Editing a minibinder against a SAV-6107-like HEPN domain

The target is a SAV-6107-like HEPN domain-containing protein from Actinomycetes.

Target sequence: MPDSASLHEALDRLAADATALRQRLRRTPVDGVQVMTARITEAQALAAAALRLFLDLERVPPRDQAHLLRLDHLARTAKAAQDASAELTAALARAVENERRRRDATTSPPVLLRPTPQQFVASAADLLDGLLSPLREQPRPTDAPVPPAR

Starting binder sequence: NEEDSSYISEIWELFFEYRRVARESDGSDESRRRKAELLREFEEVAARAVAAGVLTDDEAREIRAQMLFGA

In silico complex, binder last:
């Protein structure tokens, strides 16, 4: 019957999902294979959601500048989520390699001069930072105080 | 020591900066120049780290390969 999800609601959910994932990456230790694979899956779901919205929006005919900017933002969101998924996969690969080296114990645990899994996770979170500005609104003016409204 | 930690920190800053620029590259001359600039900076810091005994040559080559291949 009615198309229940409006474009506004779907875009808000996408932004909220991106924000939630970024916060999980920054605030919660991403240790262990199960947690890392969950974060990878979440990033992949984010990319899929952005692409689905892109396709839904592309079906709507008029193509003014605002419409094209929205399509561009959705494509960039999908790309950023895919890139974040790739960084999280690198974190997983590093964690597995570290566990393998610990168990195989050559002469000593290597002092690894390589990025830690947490550095790859931080990189994934940084890639998601750029999504919020294009999806939501212009940056707030930094010089003007925002008076509280009741 | 703190000097060794400084080399390693700068190497990782360049490593992740290169990866980000490579991912955002649009193929423009500016983008290609920025990547080349970061690679030269990485090689300079890595060479100093090798000379200081912080990295081996093999370690520096591995990091460089991961930086270029993972981009």
């Amino acid at each position: 019957m009615p198309d229940s999800a409006s474009l506004h609601e779907a875009l808000d959910r996408l932004a909220a999902d991106a924000t939630a994932l970024r916060q999980r990456l920054r605030r919660t230790p991403v240790d262990g294979v199960q947690v890392m694979t969950a974060r990878i899956t979440e990033a992949q779901a984010l990319a899929a959601a952005a692409l689905r919205l892109f396709l839904d929006l592309e079906r709507v005919p008029p193509r003014d500048q605002a419409h094209l900017l929205r399509l561009d933002h959705l494509a960039r969101t999908a790309k950023a989520a895919q890139d974040a998924s790739a960084e999280l996969t690198a974190a997983l690969a590093r964690a597995v390699e570290n566990e393998r080296r610990r168990r195989d114990a050559t002469t000593s645990p290597p002092v690894l001069l390589r990025p830690t899994p947490q550095q790859f996770v931080a990189s994934a979170a940084d890639l998601l930072d750029g999504l919020l500005s294009p999806l939501r609104e212009q940056p707030r003016p930094t010089d003007a105080p925002v008076p509280p409204a009741r | 020591n703190e000097e060794d930690s400084s080399y390693i920190s700068e190497i990782w800053e360049l490593f992740f900066e290169y990866r980000r620029v490579a991912r955002e590259s649009d193929g423009s001359d500016e983008s290609r120049r920025r990547k080349a600039e970061l690679l030269r900076e990485f090689e300079e810091v890595a060479a100093r780290a090798v000379a200081a005994g912080v990295l081996t040559d093999d370690e520096a080559r591995e990091i460089r390969a991961q930086m270029l291949f993972g981009a």

All structures and binding effects described here are model predictions, and none is an experimental finding.

1. What happens when two aromatic rings on the binder's first helix give way to smaller aliphatic groups, in p.Phe15Leu + p.Phe16Val? The mutant is far inferior by the score. In the baseline, the best design so far, both rings rest against target Pro115, and Phe16 also meets target Gln119, Phe120 and Ser123. The mutant cannot be placed reliably on the target. Lost nonpolar surface is a plausible cause, though neither edit can be blamed alone.

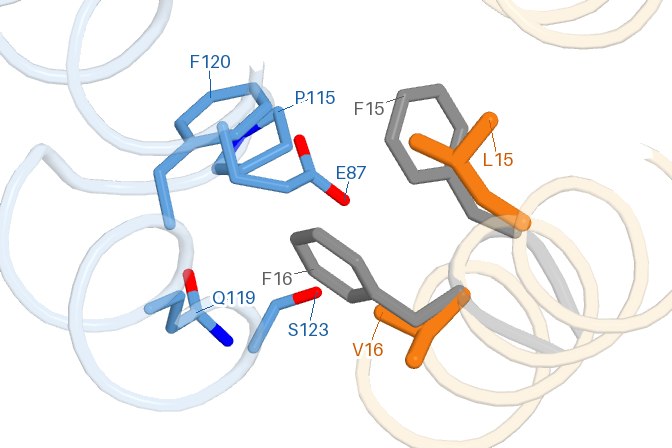
The p.Phe15Leu + p.Phe16Val mutant is laid onto the baseline pose near target Pro115 and Phe120, with old side chains gray, new ones orange and target residues blue. The close-ups each come from a single predicted structure, whose polar contacts are dashed; the text follows the consensus of the predictions, so the two can differ.

2. How does the binder fare with p.Phe16Val + p.Ile63Leu, which shrinks a residue in helix 1 and moves a branch point in helix 3? The pair is predicted to be very damaging. Binder Ile63 only grazes target Leu113, whereas Phe16 covers a broad patch. Again no dependable binding pose emerges, and suspicion falls on the edit both mutants share.

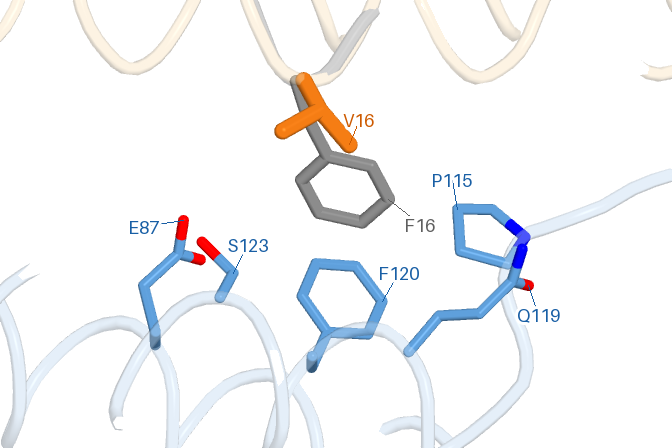
Here p.Phe16Val is overlaid on the baseline pose beside target Pro115, Gln119, Phe120 and Ser123.

3. What comes of removing one negative charge from helix 3 and adding another, with p.Glu59Val + p.Gln66Glu? This mutant is inferior by the score. Binder Glu59 lightly brushes target Leu113, and Gln66 does the same to target Arg114 and Pro115. The mutant's placement is uncertain, and these faint contacts do not reveal which edit is responsible.

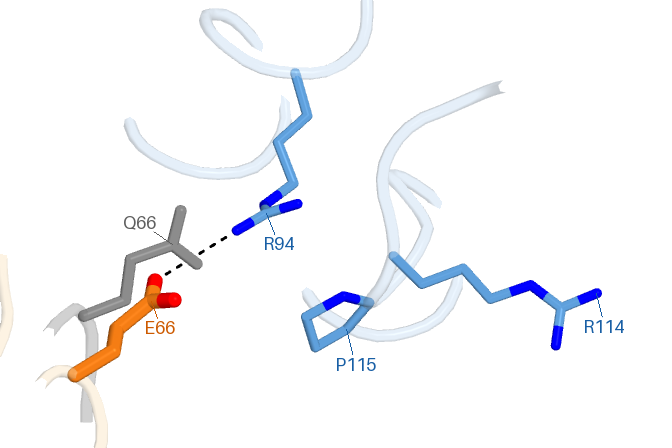
The p.Gln66Glu edit is shown with target Arg94, Arg114 and Pro115.

4. Does trimming one carbon from helix 3 with p.Ile63Val matter? The edit is predicted to be tolerated, ranking about level with the baseline. Valine skims target Leu113 just as isoleucine does, so the extra carbon seems to contribute little. With nothing gained, the binder keeps Ile63.

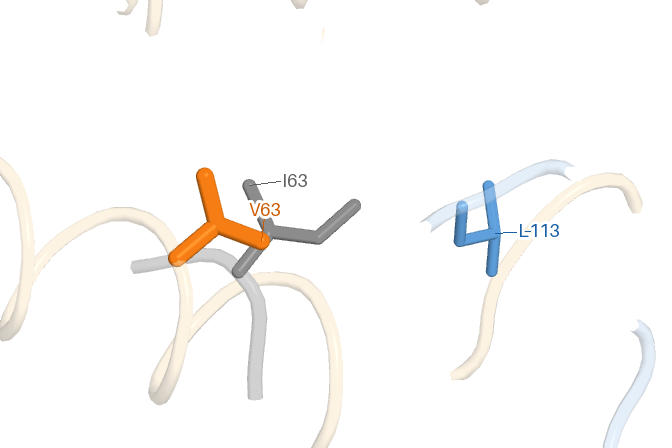
The p.Ile63Val edit appears next to target Leu113.

5. What if a charged residue on helix 1 becomes aromatic, through p.Arg23Tyr? The mutant is far superior by the score. Binder Arg23 lies against target Asp83 and Glu87 and forms salt bridges with both. Tyrosine gives up those charge pairs but stays against both residues, keeps a backbone hydrogen bond with target Lys79, hydrogen-bonds to Glu87 and reaches target Leu127. A ring with a polar tip probably suits this mixed acidic and nonpolar surface. The baseline now carries Tyr23.

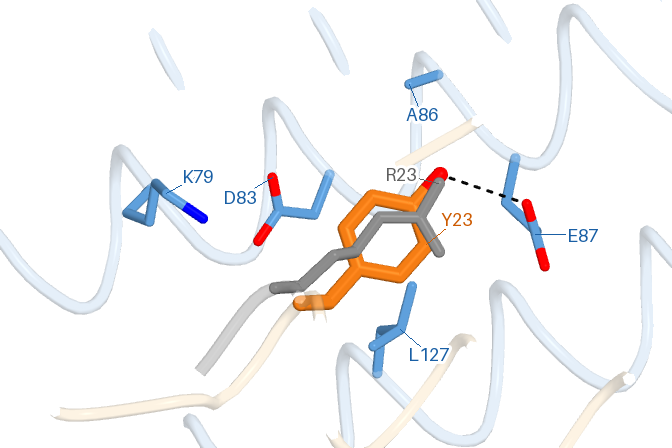
The p.Arg23Tyr edit is drawn among target Lys79, Asp83, Ala86, Glu87 and Leu127.

6. One helical turn earlier, what does p.Arg19Asn do? It is predicted to be severely damaging. Binder Arg19 forms a salt bridge with target Glu87, and the mutant has no trustworthy pose. Asparagine is both shorter and neutral, so it presumably cannot replace that interaction.

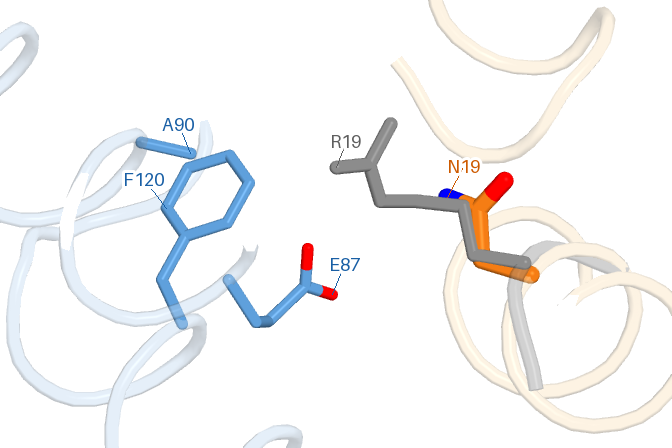
Set onto the baseline pose, p.Arg19Asn is shown with target Glu87, Ala90 and Phe120.

7. How does a charge reversal on helix 3, p.Glu59Arg, turn out? By the score, it is far inferior. Binder Glu59 makes only marginal contact with target Leu113, yet the mutant loses any well-defined placement. Target Arg94 and Arg114 are in this region, so repulsion between positive charges is one possible explanation.

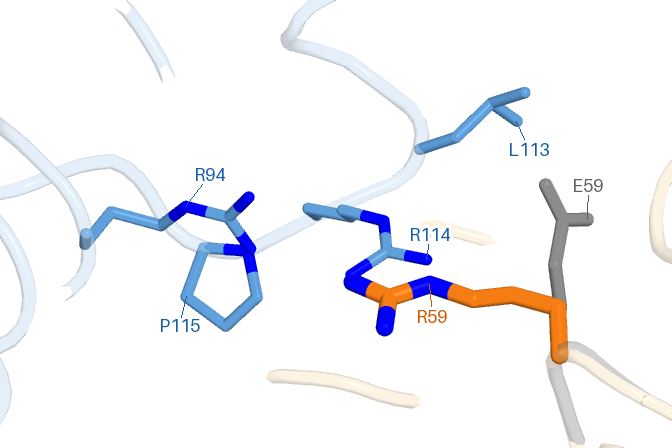
The p.Glu59Arg edit is superimposed on the baseline pose near target Arg94, Leu113, Arg114 and Pro115.

8. What follows from p.Phe16His, which exchanges one ring for another on helix 1? The prediction is that it is very damaging. Binder Phe16 lies across target Pro115, Gln119, Phe120 and Ser123, while the histidine mutant cannot be docked with confidence. Histidine is smaller and more polar, which suggests that this patch needs more than just a flat ring.

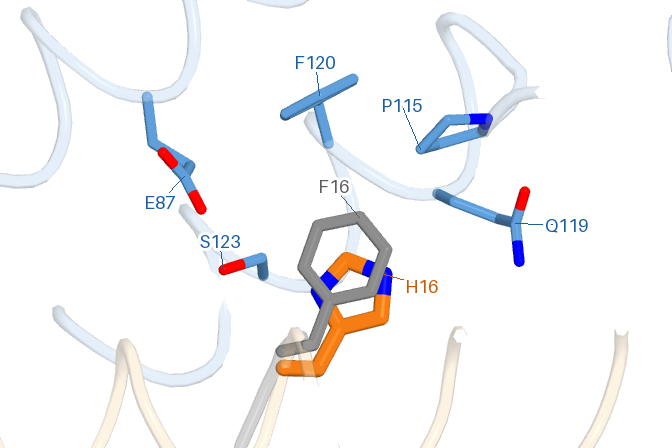
Target Pro115, Gln119, Phe120 and Ser123 surround p.Phe16His, overlaid on the baseline pose.

9. What is the effect of a large indole ring on helix 1, from p.Arg20Trp? The mutant is markedly inferior by the score. Binder Arg20 just reaches target Leu127, and with tryptophan no convincing complex is predicted. So light a contact does not explain the loss, although a rigid, bulky ring may fit poorly where a flexible chain can adapt.

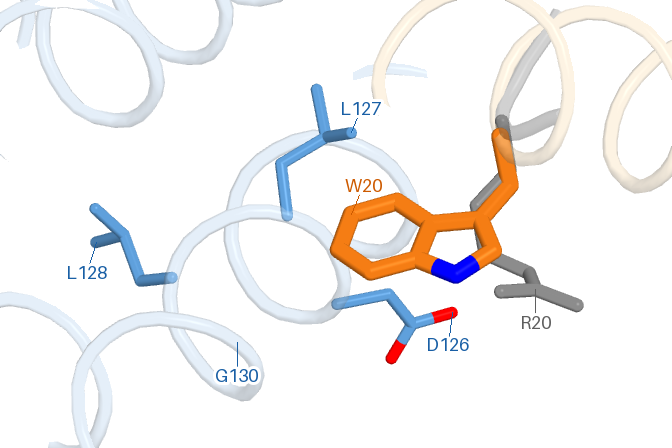
The p.Arg20Trp edit is placed on the baseline pose beside target Asp126, Leu127, Leu128 and Gly130.

10. What about p.Ile8Thr + p.Gln66Lys, making helix 1 more polar and helix 3 more positive? Together they are predicted to be highly damaging. Binder Ile8 grazes target Leu112, and Gln66 grazes target Phe120. The mutant's position on the target is unresolved. Threonine offers less nonpolar surface, and lysine could be repelled by nearby target arginines, but the two effects cannot be separated.

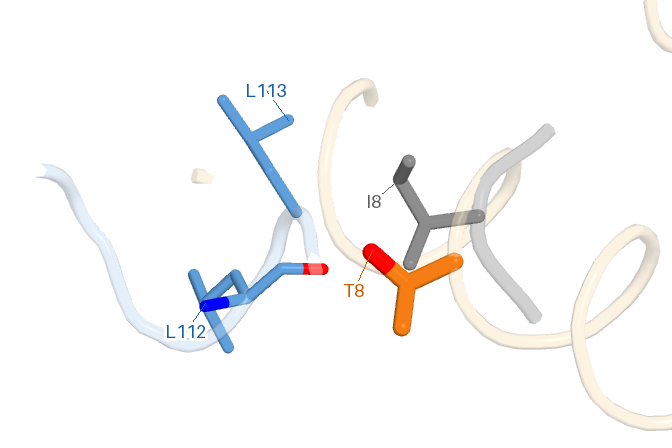
The p.Ile8Thr edit, laid onto the baseline pose, appears with target Leu112 and Leu113.

11. How does p.Gln66Glu perform as a single edit to the present baseline? It is predicted to be strongly advantageous. Binder Gln66 hardly meets target Phe120, whereas the similarly sized glutamate forms salt bridges with target Arg94 and Arg114. Binder Glu59 also gains a hydrogen bond to the backbone of target Leu113. Complementary charge is the likely benefit. Mutant 3 contained this edit too, but with Val59 and without Tyr23, so context evidently matters. Glu66 joins the baseline.

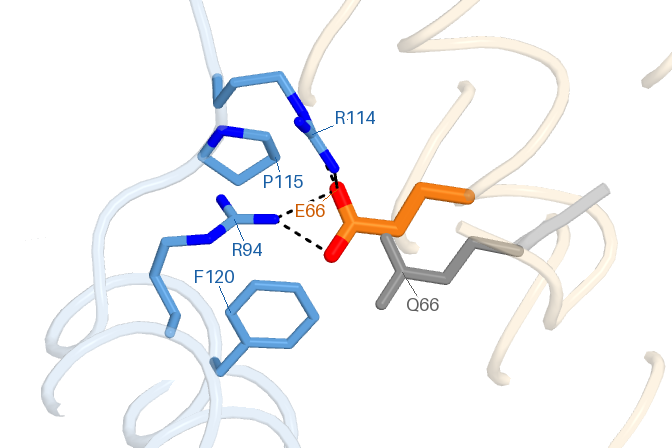
The p.Gln66Glu edit is displayed with target Arg94, Arg114, Pro115 and Phe120.

12. Moving back one turn along helix 3, what does the hydrophobic edit p.Glu62Leu bring? The result is inferior by the score. Both the old and the new side chain only skim target Leu112, so leucine finds no extra packing. The contacts leave the decline unexplained, though giving up an acid near the target's arginines may play a part.

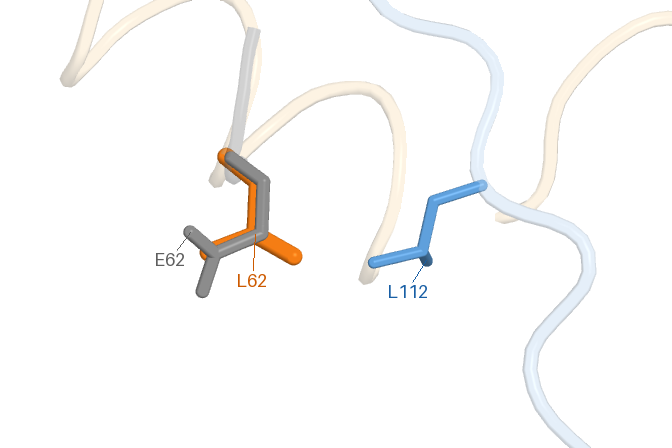
The p.Glu62Leu edit is seen beside target Leu112.

13. What happens when p.Phe15Arg puts a positive charge on helix 1? This is predicted to be very damaging. Binder Phe15 sits against target Pro115 and Phe120, while arginine instead pairs with target Glu87 and the pose shifts. Binder Arg19 gains a salt bridge to target Asp83, and Tyr23 gains contacts with target Lys79 and Ala80. However, binder Trp12 leaves target Leu113 and Arg114, and Arg20 leaves target Leu127. The new charge pairs apparently cannot repay the lost packing.

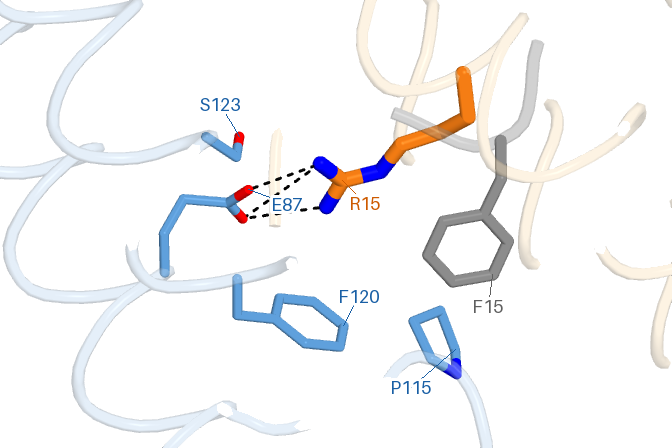
The p.Phe15Arg edit is shown with target Glu87, Pro115, Phe120 and Ser123.

14. How does replacing an acid on each of helices 1 and 3, with p.Glu24Ile + p.Glu66Thr, affect the design? The score places it far below the baseline. Binder Ile24 brushes target Leu127 much as glutamate does. Thr66 holds no stable contact, so the salt bridges to target Arg94 and Arg114 disappear. Binder Glu59 also loses its hydrogen bond, and Arg20 its packing with target Leu127. The missing salt bridges are the likeliest cause, although Thr66 is not tested alone.

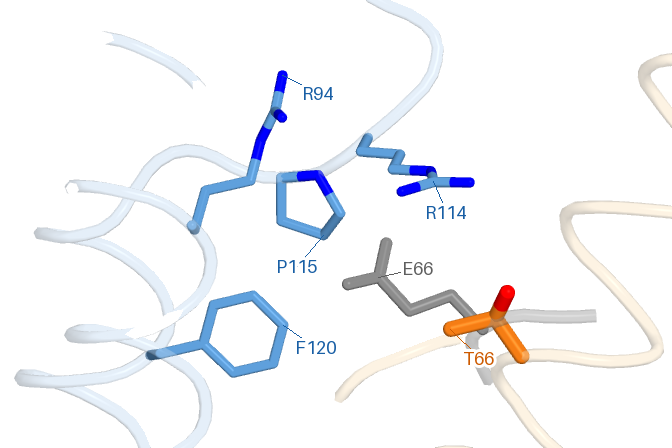
The p.Glu66Thr edit is drawn with target Arg94, Arg114, Pro115 and Phe120.

15. What results from p.Phe15Met + p.Tyr23Leu, which replaces two helix 1 rings with nonaromatic chains? The mutant is far inferior by the score. Binder Met15 keeps target Pro115 but misses Phe120. Leu23 retains target Lys79, Asp83 and Leu127, but loses Ala86 and all contact with Glu87, including the hydrogen bonding. Around target Leu113, binder Ile8 loses its packing and Glu59 trades its hydrogen bond for packing. Hydrophobicity alone seems insufficient at one or both edited sites.

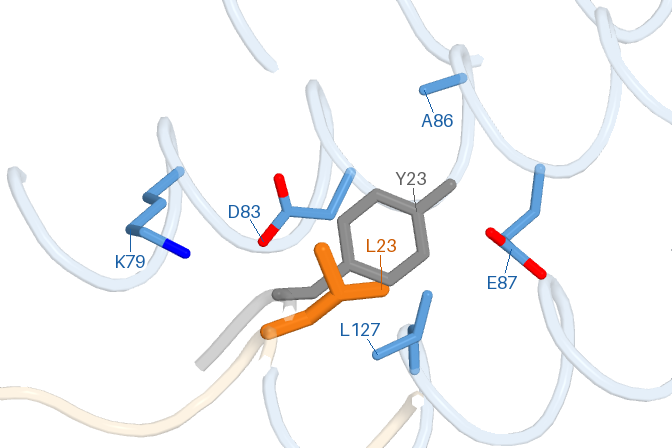
The p.Tyr23Leu edit appears among target Lys79, Asp83, Ala86, Glu87 and Leu127.

16. What do two conservative edits on helix 3, p.Glu59Gln + p.Glu62Asp, add up to? They are predicted to be advantageous. Binder Glu59 lies against target Leu112 and hydrogen-bonds to the Leu113 backbone, whereas Gln59 merely brushes Leu113. At binder position 62, a faint contact moves from target Leu112 to Arg114. These contacts do not account for the gain, and neither edit can be credited separately. Both enter the baseline.

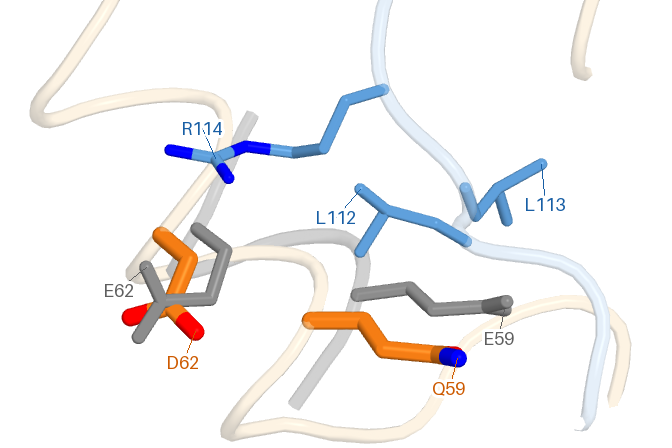
The edits p.Glu59Gln + p.Glu62Asp are shown near target Leu112, Leu113 and Arg114.

17. What if a helix 1 residue shrinks while a loop residue grows, in p.Trp12Leu + p.Val54Ile? The combination is predicted to be severely damaging. Binder Trp12 spans target Leu113, Arg114 and Pro115, but Leu12 makes no lasting contact. The binder shifts, and position 54 goes from grazing target Leu113 to grazing Thr37 and Leu92. Losing the broad indole probably unseats it, though the loop edit may contribute.

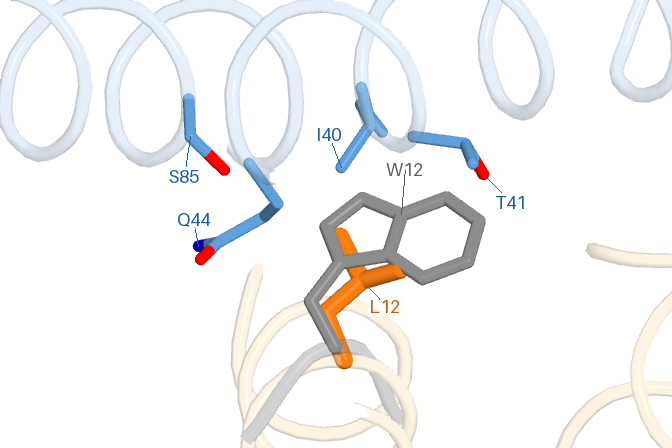
For p.Trp12Leu, the old binder is laid onto the new pose near target Ile40, Thr41, Gln44 and Ser85.

18. How does p.Arg19Lys, which swaps one basic residue for another on helix 1, compare? It is far inferior by the score. Lysine still forms the salt bridge with target Glu87, so the contacts offer no clear reason. Taken with the asparagine mutant, this suggests that arginine's reach and flat, multiply hydrogen-bonding tip matter beyond its charge.

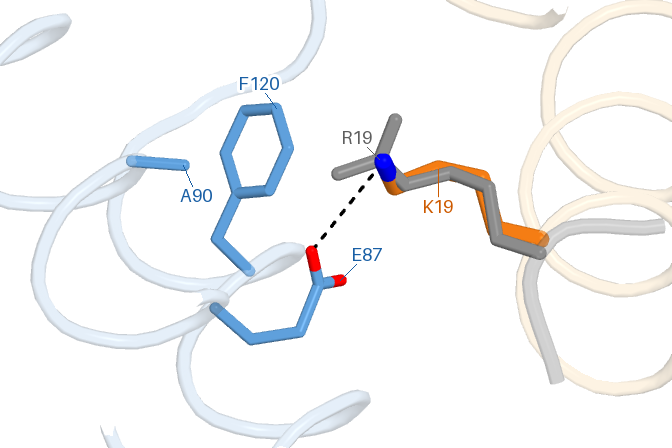
The p.Arg19Lys edit is displayed with target Glu87, Ala90 and Phe120.

19. What does a branched hydrophobic residue do on helix 1 in p.Phe16Ile? The edit is predicted to be highly damaging. The baseline's ring covers target Pro115, Gln119, Phe120 and Ser123, but the mutant finds no reliable pose. Alongside the valine and histidine results, this implies a need for a side chain that is at once large, flat and nonpolar.

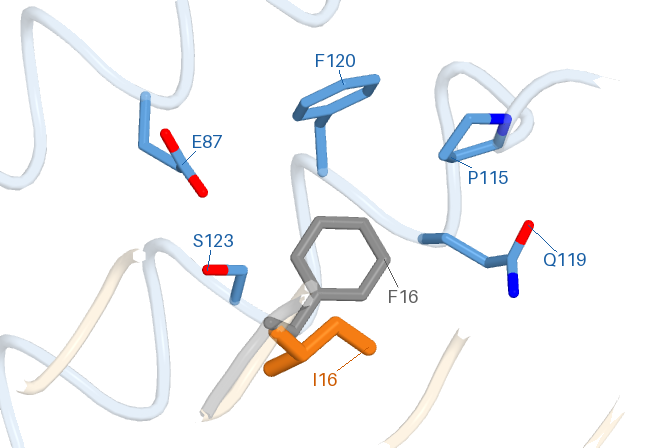
The p.Phe16Ile edit is overlaid on the baseline pose with target Pro115, Gln119, Phe120 and Ser123.

The best design overall is mutant 16, which carries p.Arg23Tyr + p.Glu59Gln + p.Glu62Asp + p.Gln66Glu relative to the start. It is far superior to the starting binder by the score, and its interface is predicted with confidence.

Final binder sequence: NEEDSSYISEIWELFFEYRRVAYESDGSDESRRRKAELLREFEEVAARAVAAGVLTDDQARDIRAEMLFGA

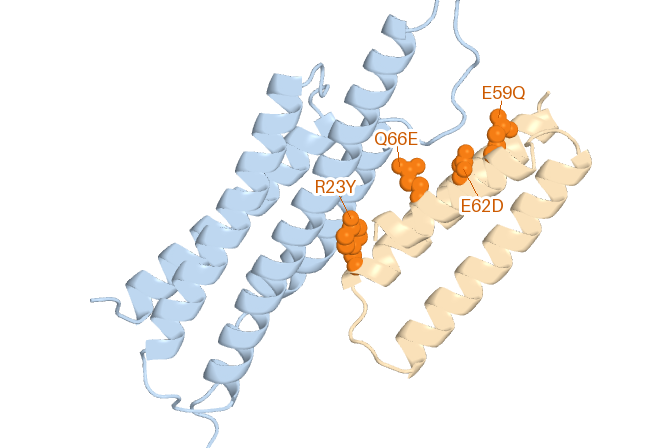
The whole final complex shows the target in pale blue and the binder in pale orange, with side chains that differ from the start as orange spheres.

Against this target, the predictions favor an aromatic face on binder helix 1, with Trp12, Phe15 and Phe16 covering target Leu113 to Pro115 and Gln119, Phe120 and Ser123. Binder Ile8 and Leu55 add nonpolar contact with target Leu113. Further along, they favor arginine at binder position 19 to pair with target Glu87, and tyrosine at 23 to lie across target Asp83, Ala86, Glu87 and Leu127 while hydrogen-bonding to Glu87. Binder Arg20 and Glu24 also rest against target Leu127. On helix 3, the preference is for glutamate at 66 facing target Arg94 and Arg114, with Gln59 and Asp62 favored as a pair.

The predictions argue against shrinking or charging the aromatic face, replacing binder Arg19 even with lysine, and placing tryptophan at 20 or leucine at 62. They also discourage positive charge on helix 3 near the target's arginines.